# Fitting a nanobody to an antirepressor domain

A single arginine stands out in the loops of this binding site, next to a short helix and a set of strands. The site belongs to our target, an antirepressor protein C-terminal domain-containing protein, and the binder is a nanobody. Every structure and binding outcome here comes from computation, not from experiment.

Target sequence: MNRTLDQAAAVLNIGPRKLRARMRELGLLNHAGELISTERGRGRLFVDTRSRWNPAIKSYTHYGVVMATEAGIAWLAEQLSITVTKKDAAA

Starting nanobody: EVQLLESGGGLVQPGGSLRLSCAASGFYFDAYSMSWVRQAPGKGPEWVSGINAFGNTTYYAASVKGRFTISRDNSKNTLYLQMNSLRAEDTAVYYCARLSTYGWGPGLDPRGQGTLVTVSS

Residues are numbered sequentially along each chain, not by an antibody scheme. Each trial alters the working design, meaning the best so far, and is compared with it. All replacements are in the nanobody, whose binding loops are CDR1, CDR2 and CDR3.

## The CDR3 loop

Problem 1. The starting nanobody has no reliably modelled position on the target, so its Leu99 has no known partners. Determine whether predicted binding rises after Leu99Thr.

Solution. No, it falls, although the comparison is between two uncertain placements. Threonine is smaller and more polar than leucine, but there are no dependable contacts to explain the result. Leu99 stays.

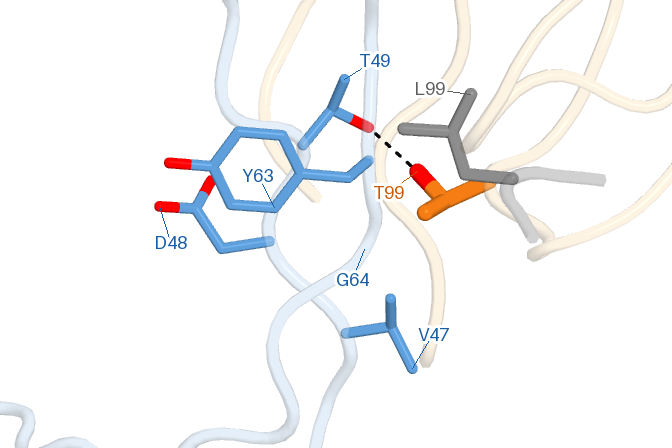
Leu99Thr, with the old side chain gray, the new one orange, and target Val47, Asp48, Thr49, Tyr63 and Gly64 blue. Only one of the repeated predictions is pictured each time, with dashes for its possible hydrogen bonds; the discussion ignores those that don't recur across predictions.

Problem 2. Binder Trp104, like Leu99, lies in CDR3 and has no assignable contacts. Does Leu99Met + Trp104Gly make the modelled association less stable?

Solution. No, it becomes more stable, and both replacements enter the working design. Met99 rests against target Thr49 and Tyr63, while Gly104 only grazes target His62. Flexible methionine may fit the strands better, or losing the bulky tryptophan may let the loop settle; this trial cannot separate the two.

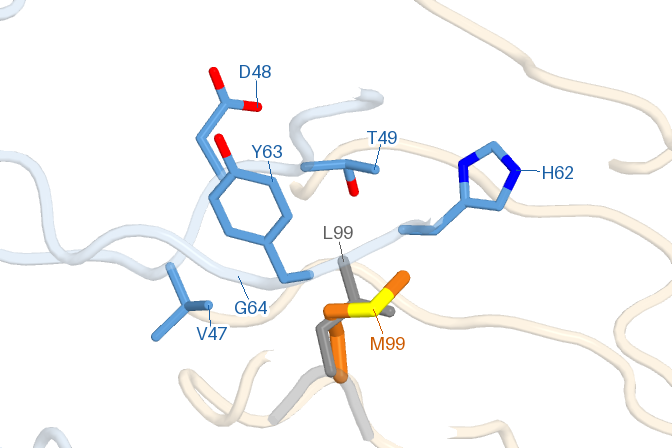
Leu99Met beside target residues including Thr49, His62 and Tyr63.

## Where CDR1 meets a target strand

Problem 3. Binder Ser33 pairs its backbone with that of target Val47 and lies against Asp48 and Thr49. Its hydroxyl hydrogen-bonds to the backbone of target Val47 and to both backbone and side chain of Thr49. Would Ser33Leu leave the nanobody binding any differently from the working design?

Solution. Yes, it is predicted to bind far more weakly, and Ser33 stays. The model finds no dependable placement. With the two backbones so close, there is probably too little room for leucine.

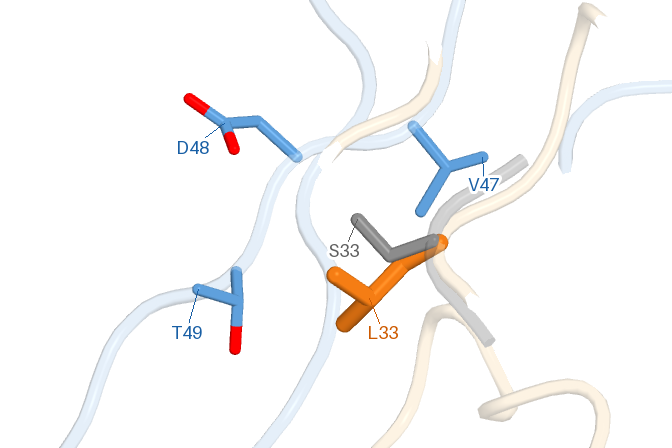
Ser33Leu beside target Val47, Asp48 and Thr49.

Problem 4. The same serine uses its hydroxyl to reach target Val47 and Thr49, and alanine lacks that group. Determine whether predicted binding rises after Ser33Ala.

Solution. Yes, it rises, and Ala33 is carried forward. The side-chain hydrogen bonds disappear, but the backbone bond to target Val47 and the packing against Asp48 and Thr49 remain. Those lost bonds may not have repaid the cost of stripping water from the hydroxyl.

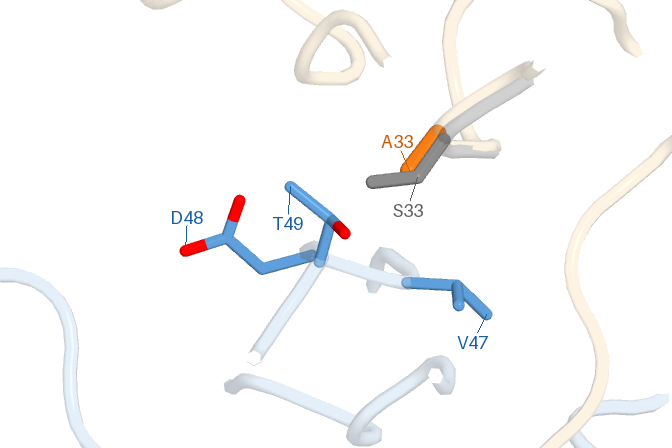
Ser33Ala beside target Val47, Asp48 and Thr49.

## The surface around target Ser37 and Phe46

Problem 5. In CDR1, Tyr32 hydrogen-bonds to the backbone of target Leu35 and Ser37 and leans on Ser37 and Val47. In CDR3, Ser100 shares a backbone hydrogen bond with target Gly64. Does Tyr32His + Ser100Lys make the association less stable?

Solution. Yes, its predicted stability drops sharply, and the pair is discarded. No convincing complex forms in the model. Histidine may lack tyrosine's reach, or lysine may disturb the CDR3 backbone pairing, but neither can be singled out.

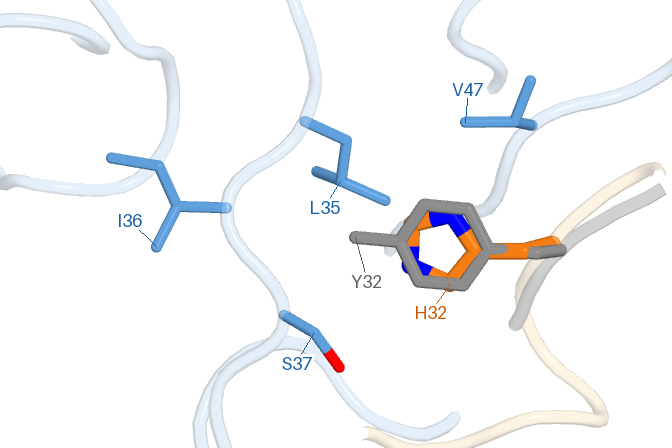
Tyr32His beside target Leu35, Ile36, Ser37 and Val47.

Problem 6. Tyr28 in CDR1 lies across target Ser37, Thr38, Glu39 and Arg42, hydrogen-bonding to Glu39 and, through its own backbone, to Ser37. Phe54 in CDR2 rests on target Phe46. Would Tyr28His + Phe54Val change how strongly the nanobody binds?

Solution. Yes, computed binding is much weaker, so neither is kept. His28 preserves the tyrosine's contacts, and binder Tyr32 gains packing against target Leu35, but Val54 makes no lasting contact. Losing the contact between the two phenylalanines is a plausible cause, though the paired replacements leave this unproven.

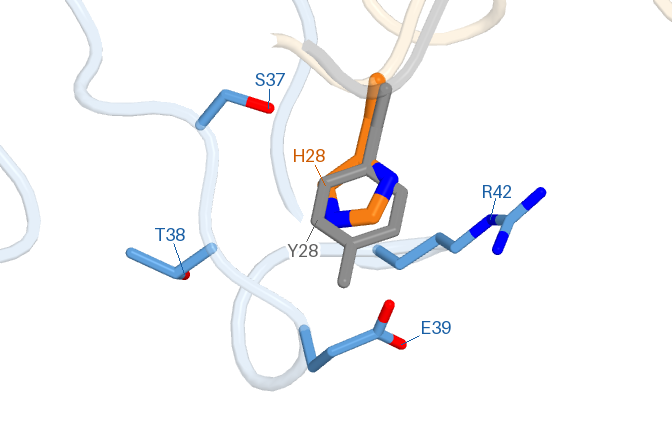
Tyr28His beside target Ser37, Thr38, Glu39 and Arg42.

Problem 7. Binder Tyr32 offers a ring to target Ser37 and Val47 and hydrogen bonds to the nearby loop backbone. Determine whether predicted binding rises after Tyr32Met.

Solution. No, it falls steeply, and the nanobody loses its defined position. Methionine is hydrophobic but has neither a flat ring nor a hydroxyl, which suggests that nonpolar bulk alone is insufficient here. Tyr32 stays.

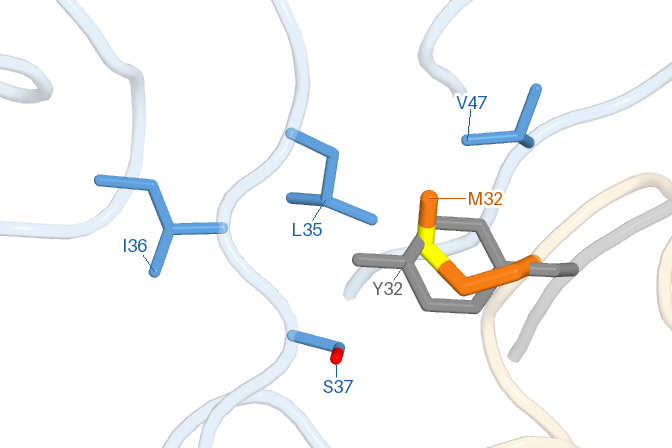
Tyr32Met beside target Leu35, Ile36, Ser37 and Val47.

Problem 8. Ala31 in CDR1 touches target Phe46 and pairs its backbone with Val47, while binder Tyr28 covers target Ser37 to Glu39 and Arg42. Does Tyr28Asp + Ala31Trp make the modelled association less stable?

Solution. Yes, far less stable, with no trustworthy arrangement left to inspect. Aspartate could be repelled by target Glu39, and tryptophan could crowd the paired backbones. Either or both may be responsible, and both are dropped.

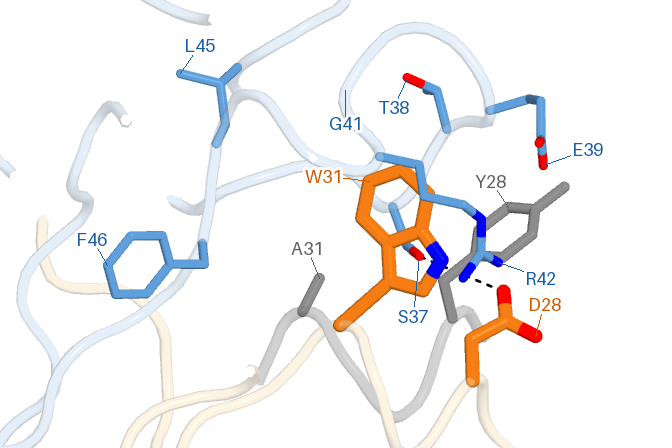
Tyr28Asp + Ala31Trp beside target residues including Ser37, Glu39, Arg42 and Phe46.

Problem 9. Binder Tyr32 spans the gap between the target loop at Leu35 and Ser37 and the strand at Val47. Would Tyr32Asp leave the nanobody binding any differently?

Solution. Yes, it is expected to bind much more weakly and cannot be placed reliably. Aspartate is short, charged and normally unable to donate a side-chain hydrogen bond. Together with the histidine and methionine trials, this suggests a need for tyrosine's combination of length, ring and hydroxyl. The working design is unchanged.

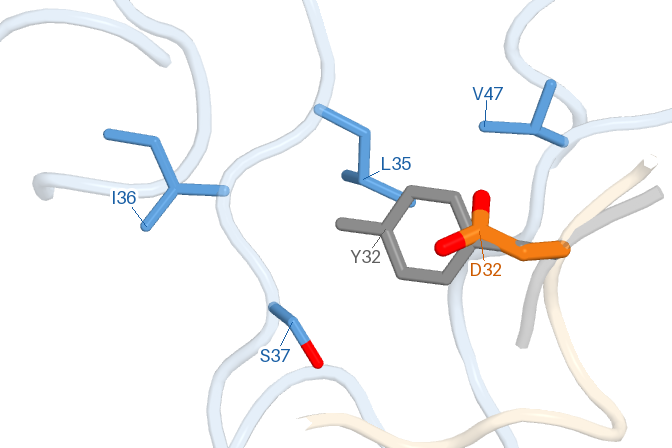
Tyr32Asp beside target Leu35, Ile36, Ser37 and Val47.

Problem 10. Binder Ala31 has only a methyl side chain and sits against target Phe46, its backbone bonded to Val47. Determine whether predicted binding rises after Ala31Lys.

Solution. No, it falls a long way, and lysine is rejected. The model yields no settled complex. One possible reason is the cost of partly burying a positive charge near target Arg42.

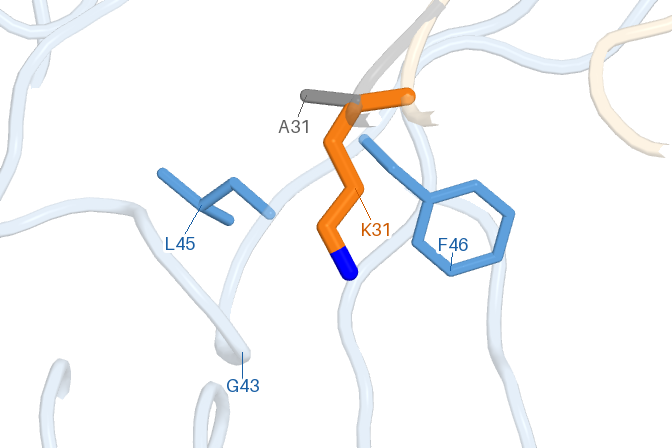
Ala31Lys beside target Gly43, Leu45 and Phe46.

## The charged patch at target Glu39 and Arg42

Problem 11. Binder Tyr28 contacts both of these charged residues, while binder Met99 now lies against target His62 and Tyr63. Does Tyr28Lys + Met99Val make the association less stable?

Solution. Yes, it is predicted to be much less stable, and its geometry becomes uncertain. Lysine removes a ring and brings like charge toward target Arg42, while valine may be too short to reach methionine's partners. Their effects cannot be separated, and neither is retained.

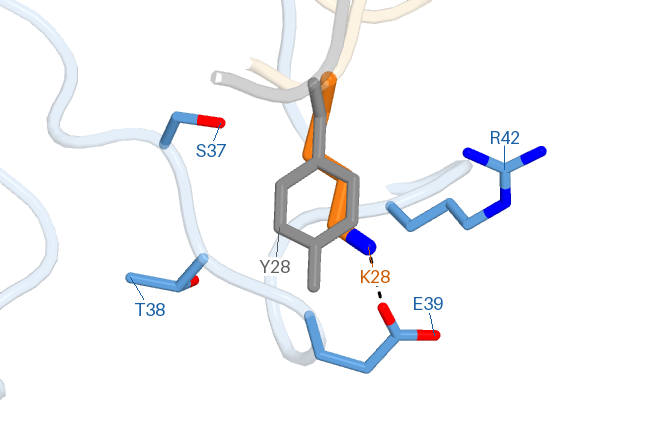
Tyr28Lys beside target Ser37, Thr38, Glu39 and Arg42.

Problem 12. Asp30 in CDR1 forms a salt bridge with target Arg42. Would Asp30Thr leave the nanobody binding any differently from the working design?

Solution. Yes, modelled binding is far weaker, with no clear docking position. Threonine can hydrogen-bond but carries no charge, so the missing salt bridge is the likely reason. Asp30 stays.

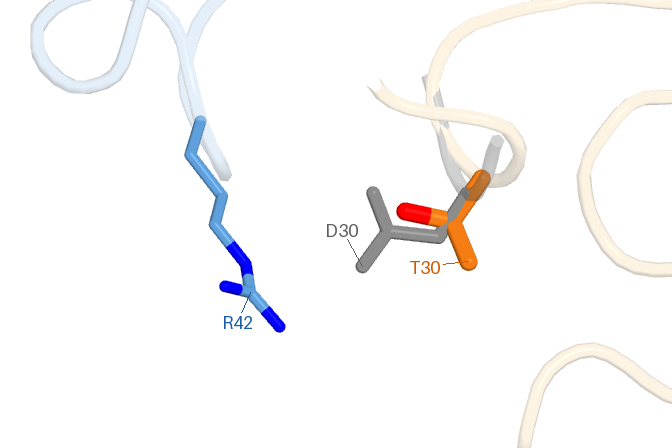
Asp30Thr beside target Arg42.

Problem 13. Glycine at binder position 30 removes the side chain that meets target Arg42 and gives the backbone more freedom. Determine whether predicted binding rises after Asp30Gly.

Solution. No, it falls heavily, and no reliable contacts emerge. Extra flexibility may contribute, but two quite different neutral residues now give the same result, pointing to the charge. Asp30 is again retained.

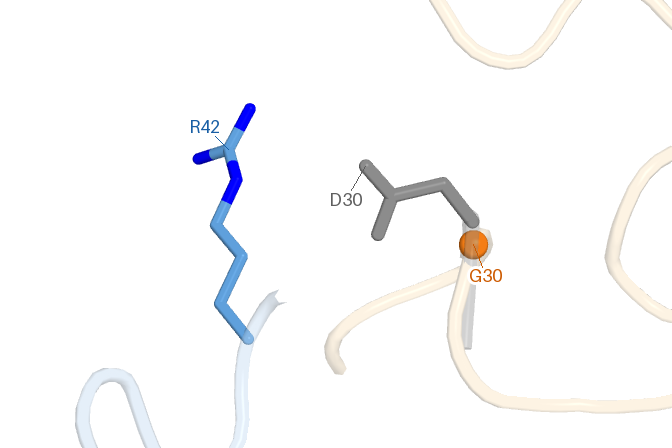
Asp30Gly beside target Arg42.

Problem 14. Binder Tyr28 spreads over target Ser37, Thr38, Glu39 and Arg42, and so far has changed only alongside other residues. Does Tyr28Ala alone make the modelled association less stable?

Solution. Yes, much less stable, and the nanobody no longer has a well-defined seat. Alanine could still offer a backbone hydrogen bond to target Ser37, so the loss probably reflects the missing ring. Tyr28 stays.

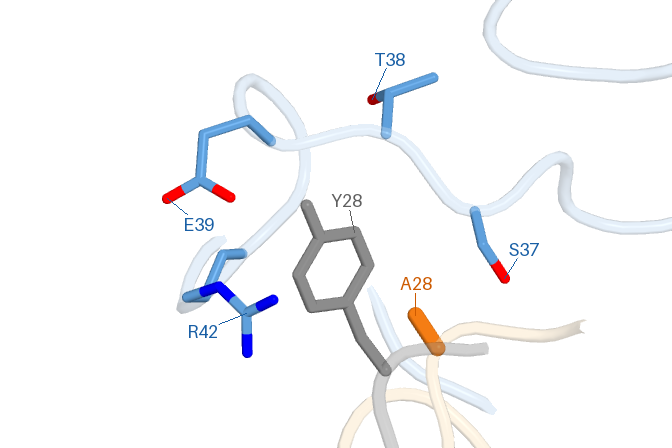
Tyr28Ala beside target Ser37, Thr38, Glu39 and Arg42.

## The backbone partners of target Val47

Problem 15. Binder Ala33 pairs with the backbone of target Val47 and fits against Asp48 and Thr49. Would Ala33Gln change how strongly the nanobody binds?

Solution. Yes, predicted binding is far weaker, without a credible placement, and Ala33 remains. Polar glutamine fares like nonpolar leucine, whereas serine and alanine both fit. Size therefore seems to be the main constraint.

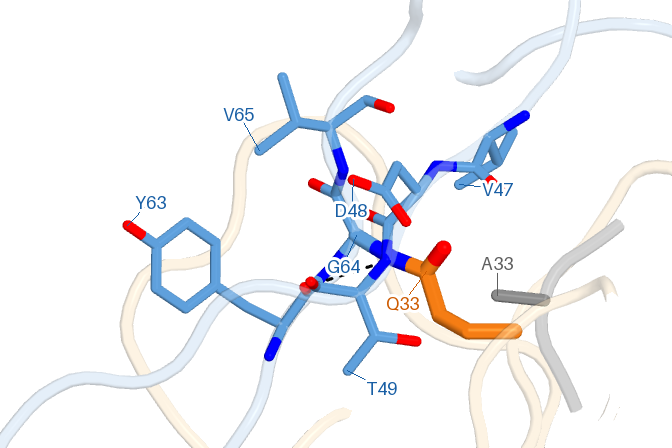
Ala33Gln beside target residues including Val47, Asp48, Thr49 and Tyr63.

Problem 16. Binder Ala31 also pairs with the backbone of target Val47, and it touches Phe46. Determine whether predicted binding rises after Ala31Gln.

Solution. Yes, it rises greatly, and Gln31 joins the working design. It keeps the Val47 bond and trades the Phe46 contact for packing against target Arg42, adding hydrogen bonds to target Ser37 and the backbone of Gly41 and Leu45. Its neutral amide can both donate and accept hydrogen bonds, probably satisfying this polar niche without lysine's charge or tryptophan's bulk.

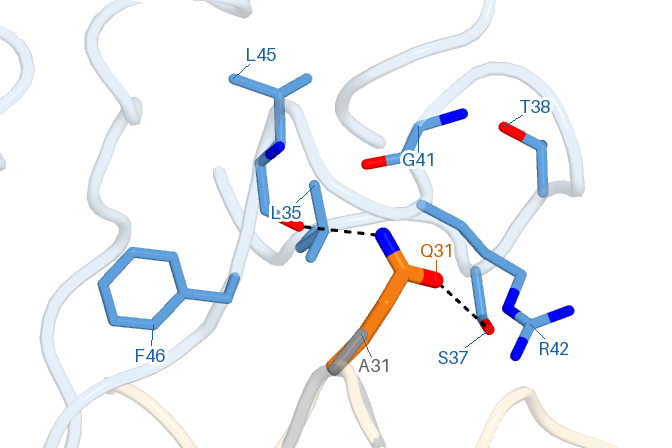
Ala31Gln beside target residues including Ser37, Gly41, Arg42, Leu45 and Phe46.

## The whole interface

The best design overall carries Ala31Gln + Ser33Ala + Leu99Met + Trp104Gly. It is predicted to bind far better than the starting nanobody, and its interface is modelled with confidence.

Final nanobody: EVQLLESGGGLVQPGGSLRLSCAASGFYFDQYAMSWVRQAPGKGPEWVSGINAFGNTTYYAASVKGRFTISRDNSKNTLYLQMNSLRAEDTAVYYCARMSTYGGGPGLDPRGQGTLVTVSS

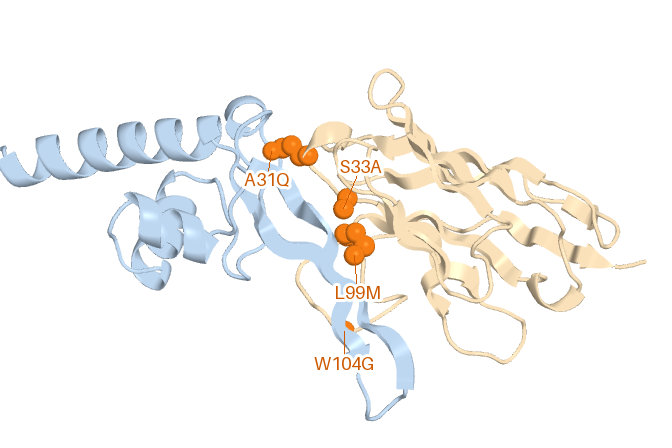
The final complex, with the target pale blue, the binder pale orange and the side chains that differ from the start as orange spheres.

The predictions favor a binder whose CDR1 pairs with the backbone of target Val47 through positions 31 and 33. These need different side chains: glutamine at 31 to reach the target's polar groups, and a very small residue at 33, with alanine the best of those tried. Around them, the models favor Tyr28 across target Ser37 to Glu39, a negative charge at 30 facing target Arg42, and Tyr32 linking the target's loop and strand.

Beyond CDR1, binder Phe54 meets target Phe46, and binder Met99 meets target His62 and Tyr63. Keeping an aromatic residue at 54, and methionine at 99 together with glycine at 104, is favored, though the evidence comes from paired replacements. Binder Ser100, Thr101 and Tyr102 between them engage target Gly64 and Glu34, while binder Trp47 and Tyr59 touch target His62 and Thr49 respectively; their individual contributions are untested.

The predictions disfavor larger side chains at binder position 33, lysine at 31, loss of the charge at 30, and loss of the tyrosine at 28 or 32.